Substitutions in a minibinder against a BolA family protein

The target was a BolA family transcriptional regulator from Vitrella brassicaformis.

Target sequence: MGPVYDAIERKLTEELSPTSLEIVDESAGHADHLGMQEEPHKFAGGETHFRIDVTSEMFEGLSRVKRHQLVYKILDEEIKNAIHAISINAQAPE

Starting minibinder: MKLKYEDIFEIKRKLLSPFGDNEDLRQEAEYLFEELLDFLFEEGGEANAEEALEFLRMKREYRKNPIARKIAKIMIKIFEEYIKANQ

Co-folded model of the target and the binder:
């Protein structure tokens, strides 16, 4: 797995203690988008599109938007520097 | 306000029409719209117009690129008008 994937996995594990975590690098389907040509420093690592499925007690009582905000805060560095698009499914345990 | 998937296609056309003449802007707008779709239809969720606006406002807060922020602002305004028109 690449360095962005590894950072996402480590940070979400440390901050959310998830009961379930799945990270999918979807960058191969988007590698030649025009936006990547215009911002090469942001997309240079090849790991630019991710789908994240995460279940954590930290999401209890949070609205969907607040759950996404928490993930964005945890991954702020990766979102600024590498990730162009991120799809999040954030659930509280039942 | 509940949103249906077929309504989302009409909303997409309205949201992307201001950017159609500029490939770079249109591509950035399509990325944001794809993220919005994933948010609206994530597992177990019912699509909600007010949540869509809240999501777009959050995305604008976390984007530092001025062009991306402008795109989000335009989409927020178009979506607000769509909601008012359907109340």
């Amino acid at each position: 797995m690449g360095p962005v994937y590894d950072a996402i996995e480590r940070k979400l594990t440390e901050e959310l203690s998830p009961t379930s975590l799945e990270i999918v690098d979807e960058s191969a389907g988007h590698a030649d988008h025009l936006g990547m040509q215009e911002e090469p420093h942001k997309f240079a690592g090849g790991e630019t599109h991710f789908r994240i499925d995460v279940t954590s007690e930290m999401f209890e009582g949070l609205s969907r938007v607040k759950r996404h905000q928490l993930v964005y805060k945890i991954l702020d560095e990766e979102i600024k520097n590498a990730i162009h698009a991120i799809s999040i499914n954030a659930q509280a345990p039942e | 306000m509940k949103l249906k998937y077929e309504d989302i296609f009409e909303i997409k056309r309205k949201l992307l029409s201001p950017f159609g003449d500029n490939e770079d802007l249109r591509q950035e707008a399509e990325y944001l719209f794809e993220e919005l779709l994933d948010f609206l239809f994530e597992e177990g969720g019912e699509a909600n117009a007010e949540e869509a606006l809240e999501f777009l406002r959050m995305k604008r807060e976390y984007r530092k690129n001025p062009i991306a922020r402008k795109i989000a602002k335009i989409m927020i305004k178009i979506f607000e008008e769509y909601i008012k028109a359907n109340q």

Structures and effects were computed rather than measured, with each effect judged by comparing predicted interfaces.

The first design carried E34K/M58L, and predicted affinity rose. In the binder's third helix, L58 kept methionine's contacts with target H68, Q69 and Y72, though not V65. Leucine may have suited this helical surface by being nonpolar but less flexible. Position 34, in the second helix, only grazed the target before and after. Both substitutions entered the template, the best design so far, on which the next was built.

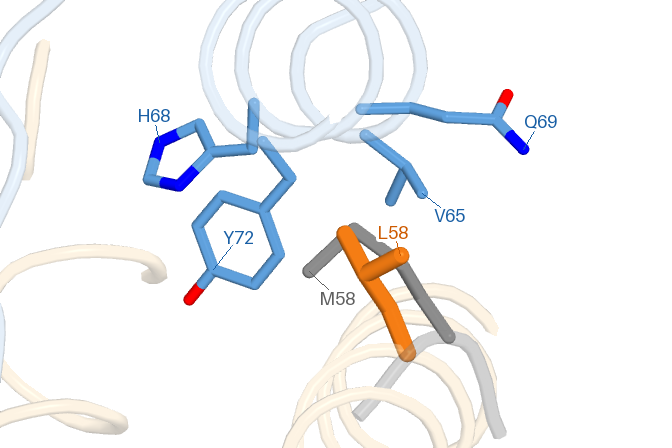
M58L beside target V65, H68, Q69 and Y72, with the old side chain gray, the new one orange and target residues blue. The close-ups each come from a single predicted structure, whose polar contacts are dashed; the description keeps to bonds found in a majority of the models.

With L25E/Y62I/K64A, predicted binding was essentially unchanged. Isoleucine at 62, in the third helix, lay against target Y72 as tyrosine had. Alanine at loop position 64 removed a like-charge pairing with target K80, but also the packing there, while position 25 had little contact to lose. The template stayed.

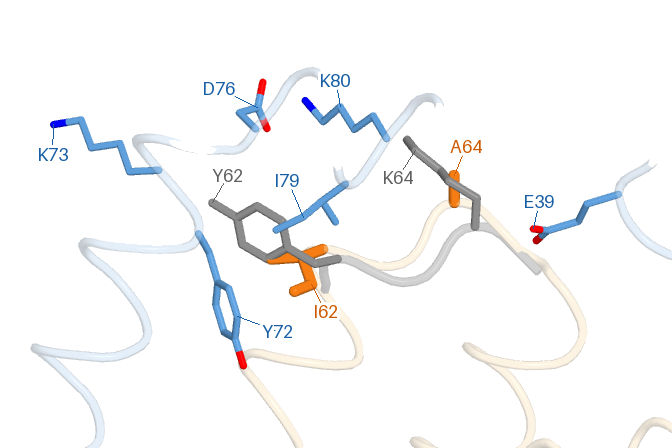
Y62I and K64A near target Y72, K73, D76 and K80.

E28Q/E35F, both in the second helix, ranked worse. Binder E28 had hydrogen-bonded to target H84, and E35 to the backbone of target I86. Both bonds disappeared. Phenylalanine covered the target strand from A85 to S87, but packing apparently could not replace the polar contacts.

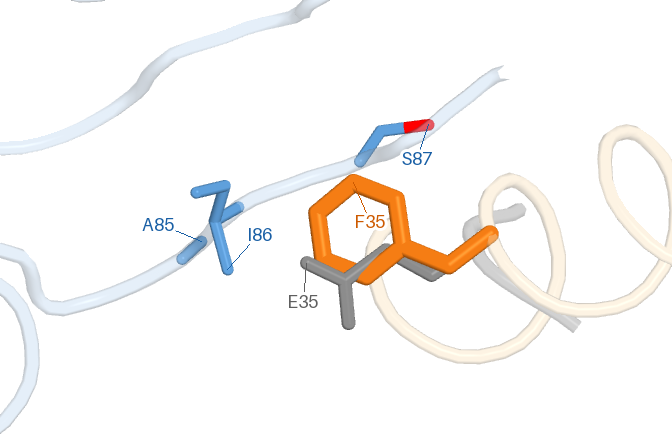
E35F beside target A85, I86 and S87.

Y31D/N65R was superior by the score and became the template. In the second helix, a tyrosine resting on target H30 and H49 gave way to an aspartate that hydrogen-bonded to H49 and touched A85. Loop residue 65, previously marginal, now lay against target H84. Either a compact acceptor among the histidines or arginine's longer reach could have been responsible.

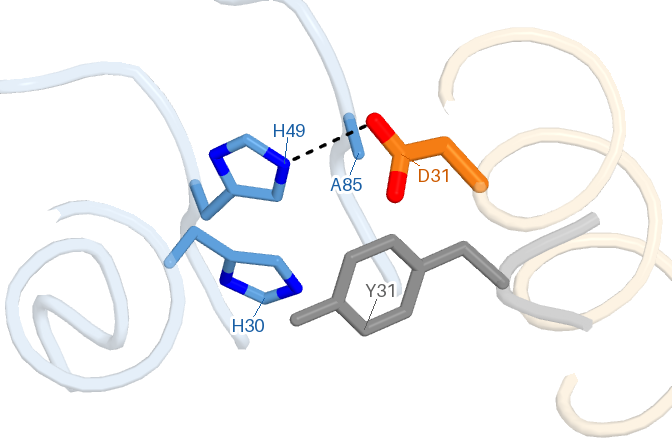
Y31D with target H30, H49 and A85.

R13K/E42A/N48P was expected to hurt binding. Binder positions 13 and 48 had little or no contact either way. E42, in the loop after the second helix, had hydrogen-bonded to target H68 and the A90 backbone and packed against N89. Alanine, short and nonpolar, did none of this, making it the likeliest cause.

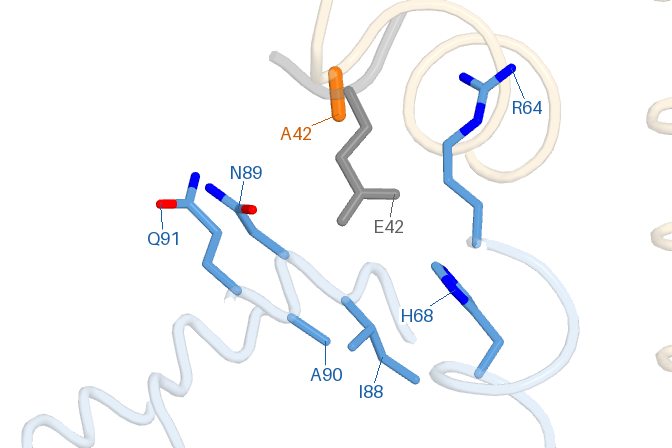
E42A near target H68, N89 and A90.

Predicted affinity fell with E43P/E61P. Proline at loop position 43 gave up a hydrogen bond to target Q91. Binder E61 had no stable contact, but proline lacks a backbone NH and may have distorted the third helix. Consistent with that, neighboring Y62 lost contact with target K73 and D76.

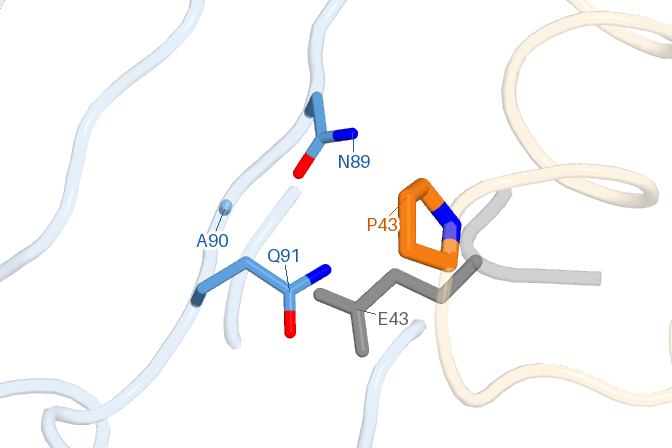
E43P beside target N89, A90 and Q91.

E35M/E42P ranked far worse. Methionine still lay against target A85 and I86 but lost the bond to the I86 backbone. Proline retained contact with target N89 without glutamate's bonds to H68 and A90. Two polar attachments went together, so their costs could not be separated.

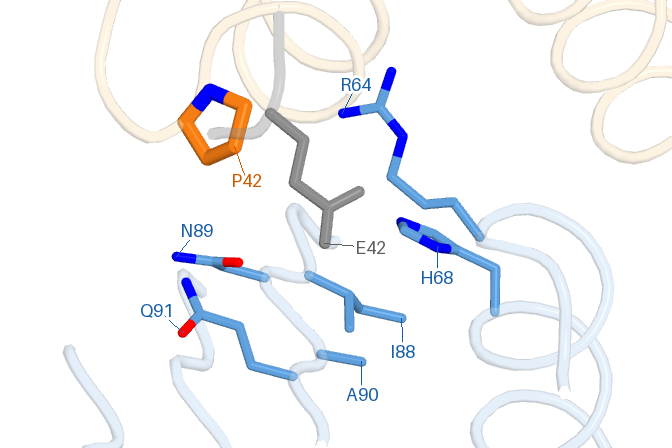
E42P near target H68, N89 and A90.

K34R/E54P/R65A was inferior by the score. Binder position 34 remained peripheral, and proline at 54 still touched target V65, although it probably strained the third helix. Alanine at 65 no longer reached target H84. Binder D31 and E35 also lost their hydrogen bonds, suggesting a wider shift.

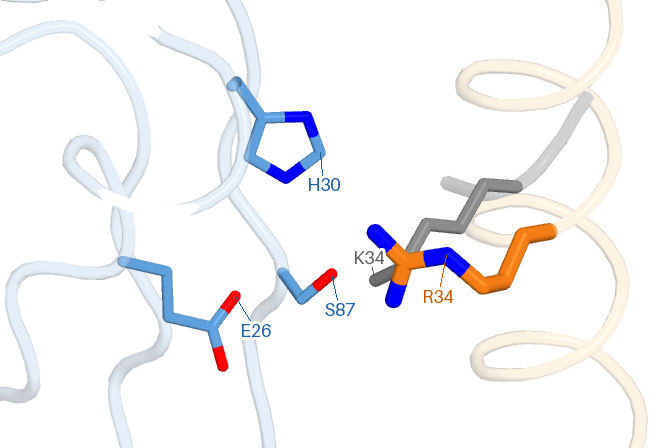
K34R near target E26, H30 and S87.

Predicted binding improved with D38V/L40I/K59I, and all three were carried forward. Valine at 38, in the second helix, kept packing against target S87, and isoleucine at 59, in the third, against Y72, each giving up a hydrogen bond. I40 preserved a backbone bond to target R64. Nonpolar side chains may have been cheaper to bury than charged ones. Salt bridges also formed from binder K34 to target E26 and from binder E42 to target R67, while one from binder E51 to target R64 was lost.

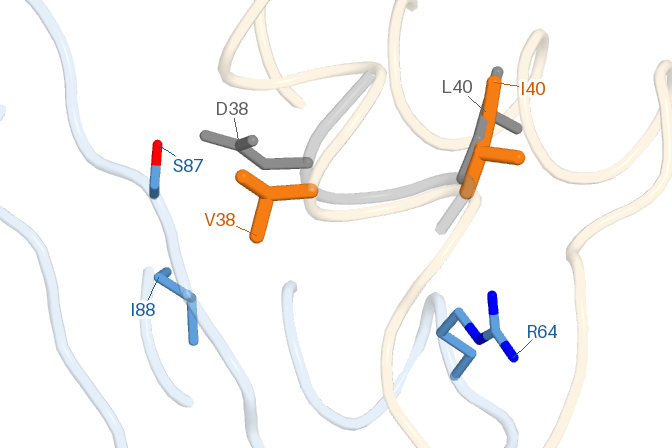
D38V and L40I with target R64, S87 and I88.

D24F/E28Y/R63L reduced predicted binding sharply. The new aromatic rings in the second helix only brushed the target. The clearer loss was in the loop, where binder R63 had hydrogen-bonded to target Y72 and the H84 backbone. Leucine could donate neither bond and made no lasting contact.

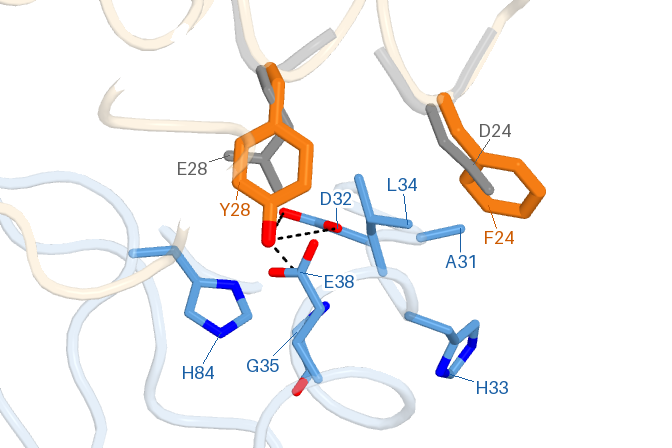
D24F and E28Y near target H33, L34, G35 and H84.

K34R/E42S/F55Y ranked below the template. Arginine exchanged the salt bridge with target E26 for a hydrogen bond to H30. Serine was probably too short for glutamate's network with target R67, H68, A90 and Q91. In the third helix, Y55 gained a bond to target Y72, but binder I59 lost contact with that ring.

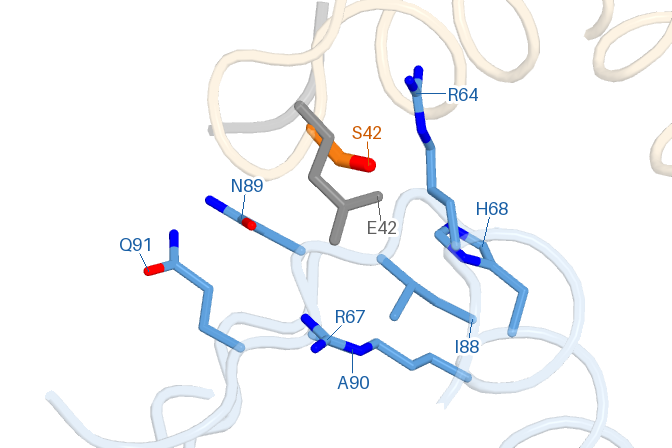
E42S among target R64, R67, H68, A90 and Q91.

With E35M/E43N, predicted affinity dropped. Methionine again kept the packing but not the bond to the target I86 backbone. Asparagine still bonded to target Q91, yet neighboring binder E42 lost its links to target R67 and Q91, so the loop may have shifted as well.

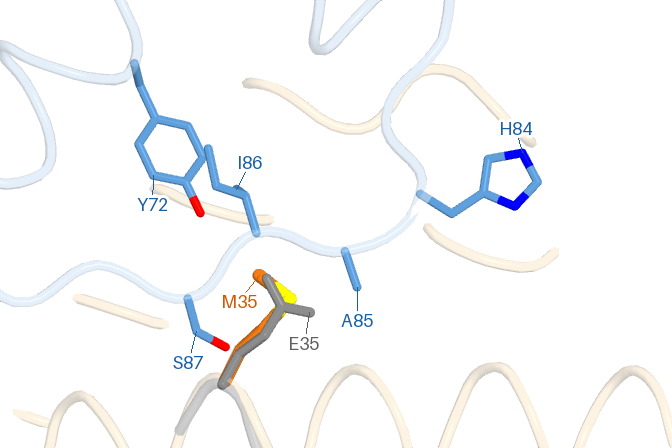
E35M beside target H84, A85 and I86.

E35Q/E42P/R63Y scored about level with the template, which was retained. Glutamine kept the bond to the target I86 backbone, suggesting that position 35 needed a polar group more than a charge. Proline abandoned the network at 42, but Y63 packed against target Y72, I79 and H84 and bonded to the I86 backbone. Those gains may have offset the loss, and E42 was evidently not indispensable.

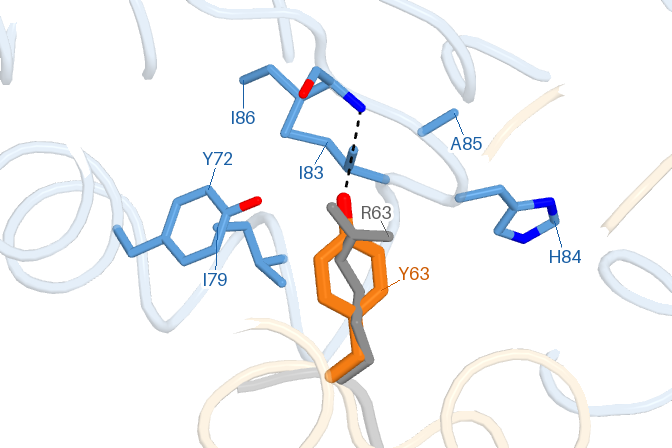
R63Y among target Y72, I79, H84 and I86.

D24S/F39E/L58Y was far inferior by the score, and the binder could not be placed reliably on the target. In the template, second-helix F39 lay against target R64, V65 and H68, and L58 against H68, Q69 and Y72. A charge at one and a bulky ring at the other plausibly disrupted this shared patch, but no new contacts could be trusted.

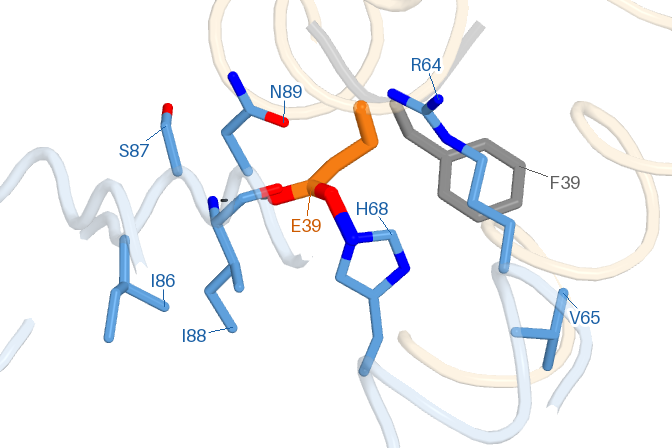
F39E with target R64, V65 and H68.

Predicted affinity fell steeply with D24E/F39W/E43L. Tryptophan held on to target R64 and H68 but lost V65, perhaps being too large for the site. Leucine at 43 lost the backbone bond to target Q91, and binder E42 let go of target R64, R67 and H68. Position 24 lost only a glancing contact.

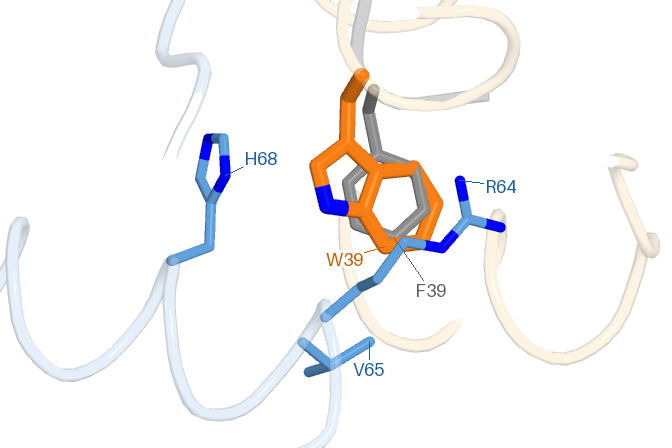
F39W beside target R64, V65 and H68.

D24L/L58N/R65Q was expected to hurt considerably. Asparagine at 58 bonded to target Q69 but no longer covered H68 and Y72, probably a poor exchange for leucine's nonpolar surface. Glutamine at 65 left target H84 for F43, and L24 gained contact with target L34.

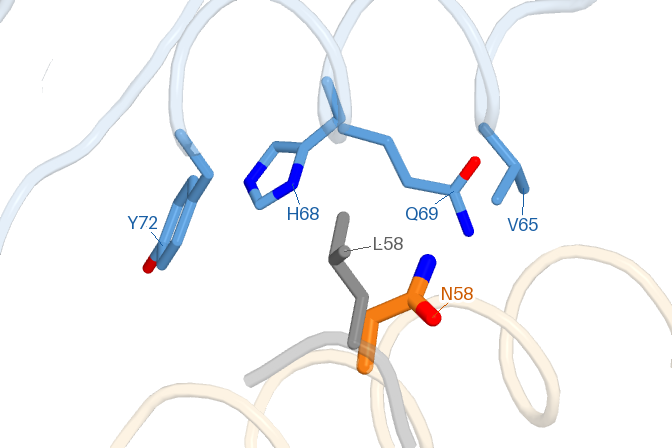
L58N with target H68, Q69 and Y72.

Q27Y/E28T/L58N ranked much worse. In the second helix, tyrosine traded a hydrogen bond with target H30 for packing on H33, and T28 made no stable contact. N58 again engaged only target Q69, and binder E42 lost several polar links. The repeated pattern pointed to position 58, although it was never changed alone.

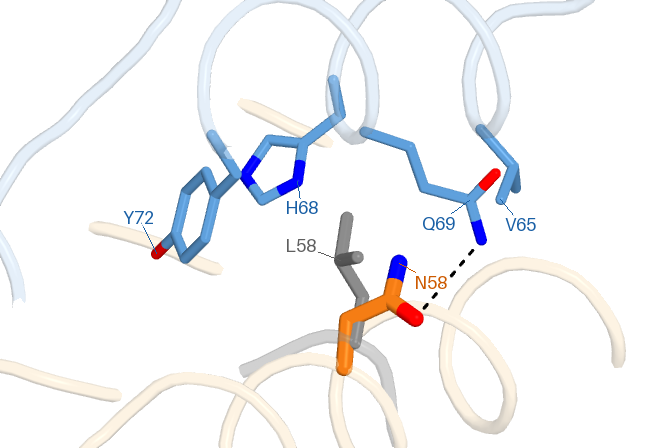
L58N near target V65, H68, Q69 and Y72.

The best design overall was the template carrying Y31D/E34K/D38V/L40I/M58L/K59I/N65R. It ranked far better than the starting binder, and its interface was predicted with confidence.

Final sequence: MKLKYEDIFEIKRKLLSPFGDNEDLRQEAEDLFKELLVFIFEEGGEANAEEALEFLRLIREYRKRPIARKIAKIMIKIFEEYIKANQ

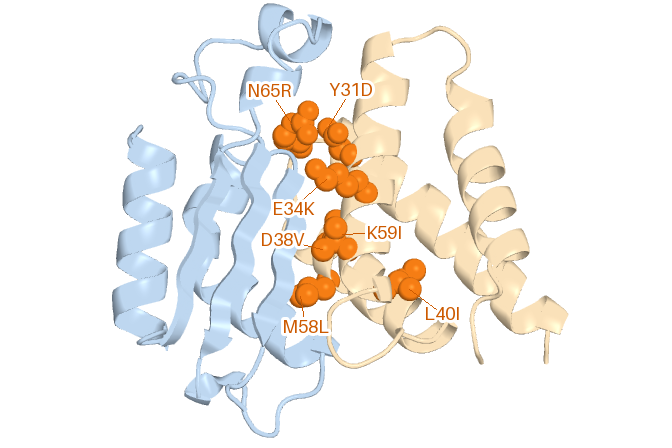
The final complex, with the target pale blue, the binder pale orange and side chains that differ from the start as orange spheres.

The predictions favored nonpolar cover for the target helix bearing R64, V65, H68 and Y72, supplied by binder F39, F55, L58 and I59, with Y62 alongside. Around it they favored well-placed polar groups: binder Q27 and D31 at target H30 and H49, K34 at E26, and glutamate or glutamine at 35 for the I86 backbone, with nonpolar V38 nearby on S87. In the binder loops, they favored E42 reaching target R67, H68, A90 and Q91, a residue at 63 able to donate a hydrogen bond, and arginine at 65 against target H84.

Because substitutions always came in groups, individual preferences remained inferences. The predictions argued against nonpolar residues at binder position 35, charge or extra bulk at 39, asparagine or tyrosine at 58, prolines in the third helix, and removing E42 without compensating contacts. Every design that changed binder D24, E28 or E43 also ranked worse, though the faint contacts of D24 did not explain why.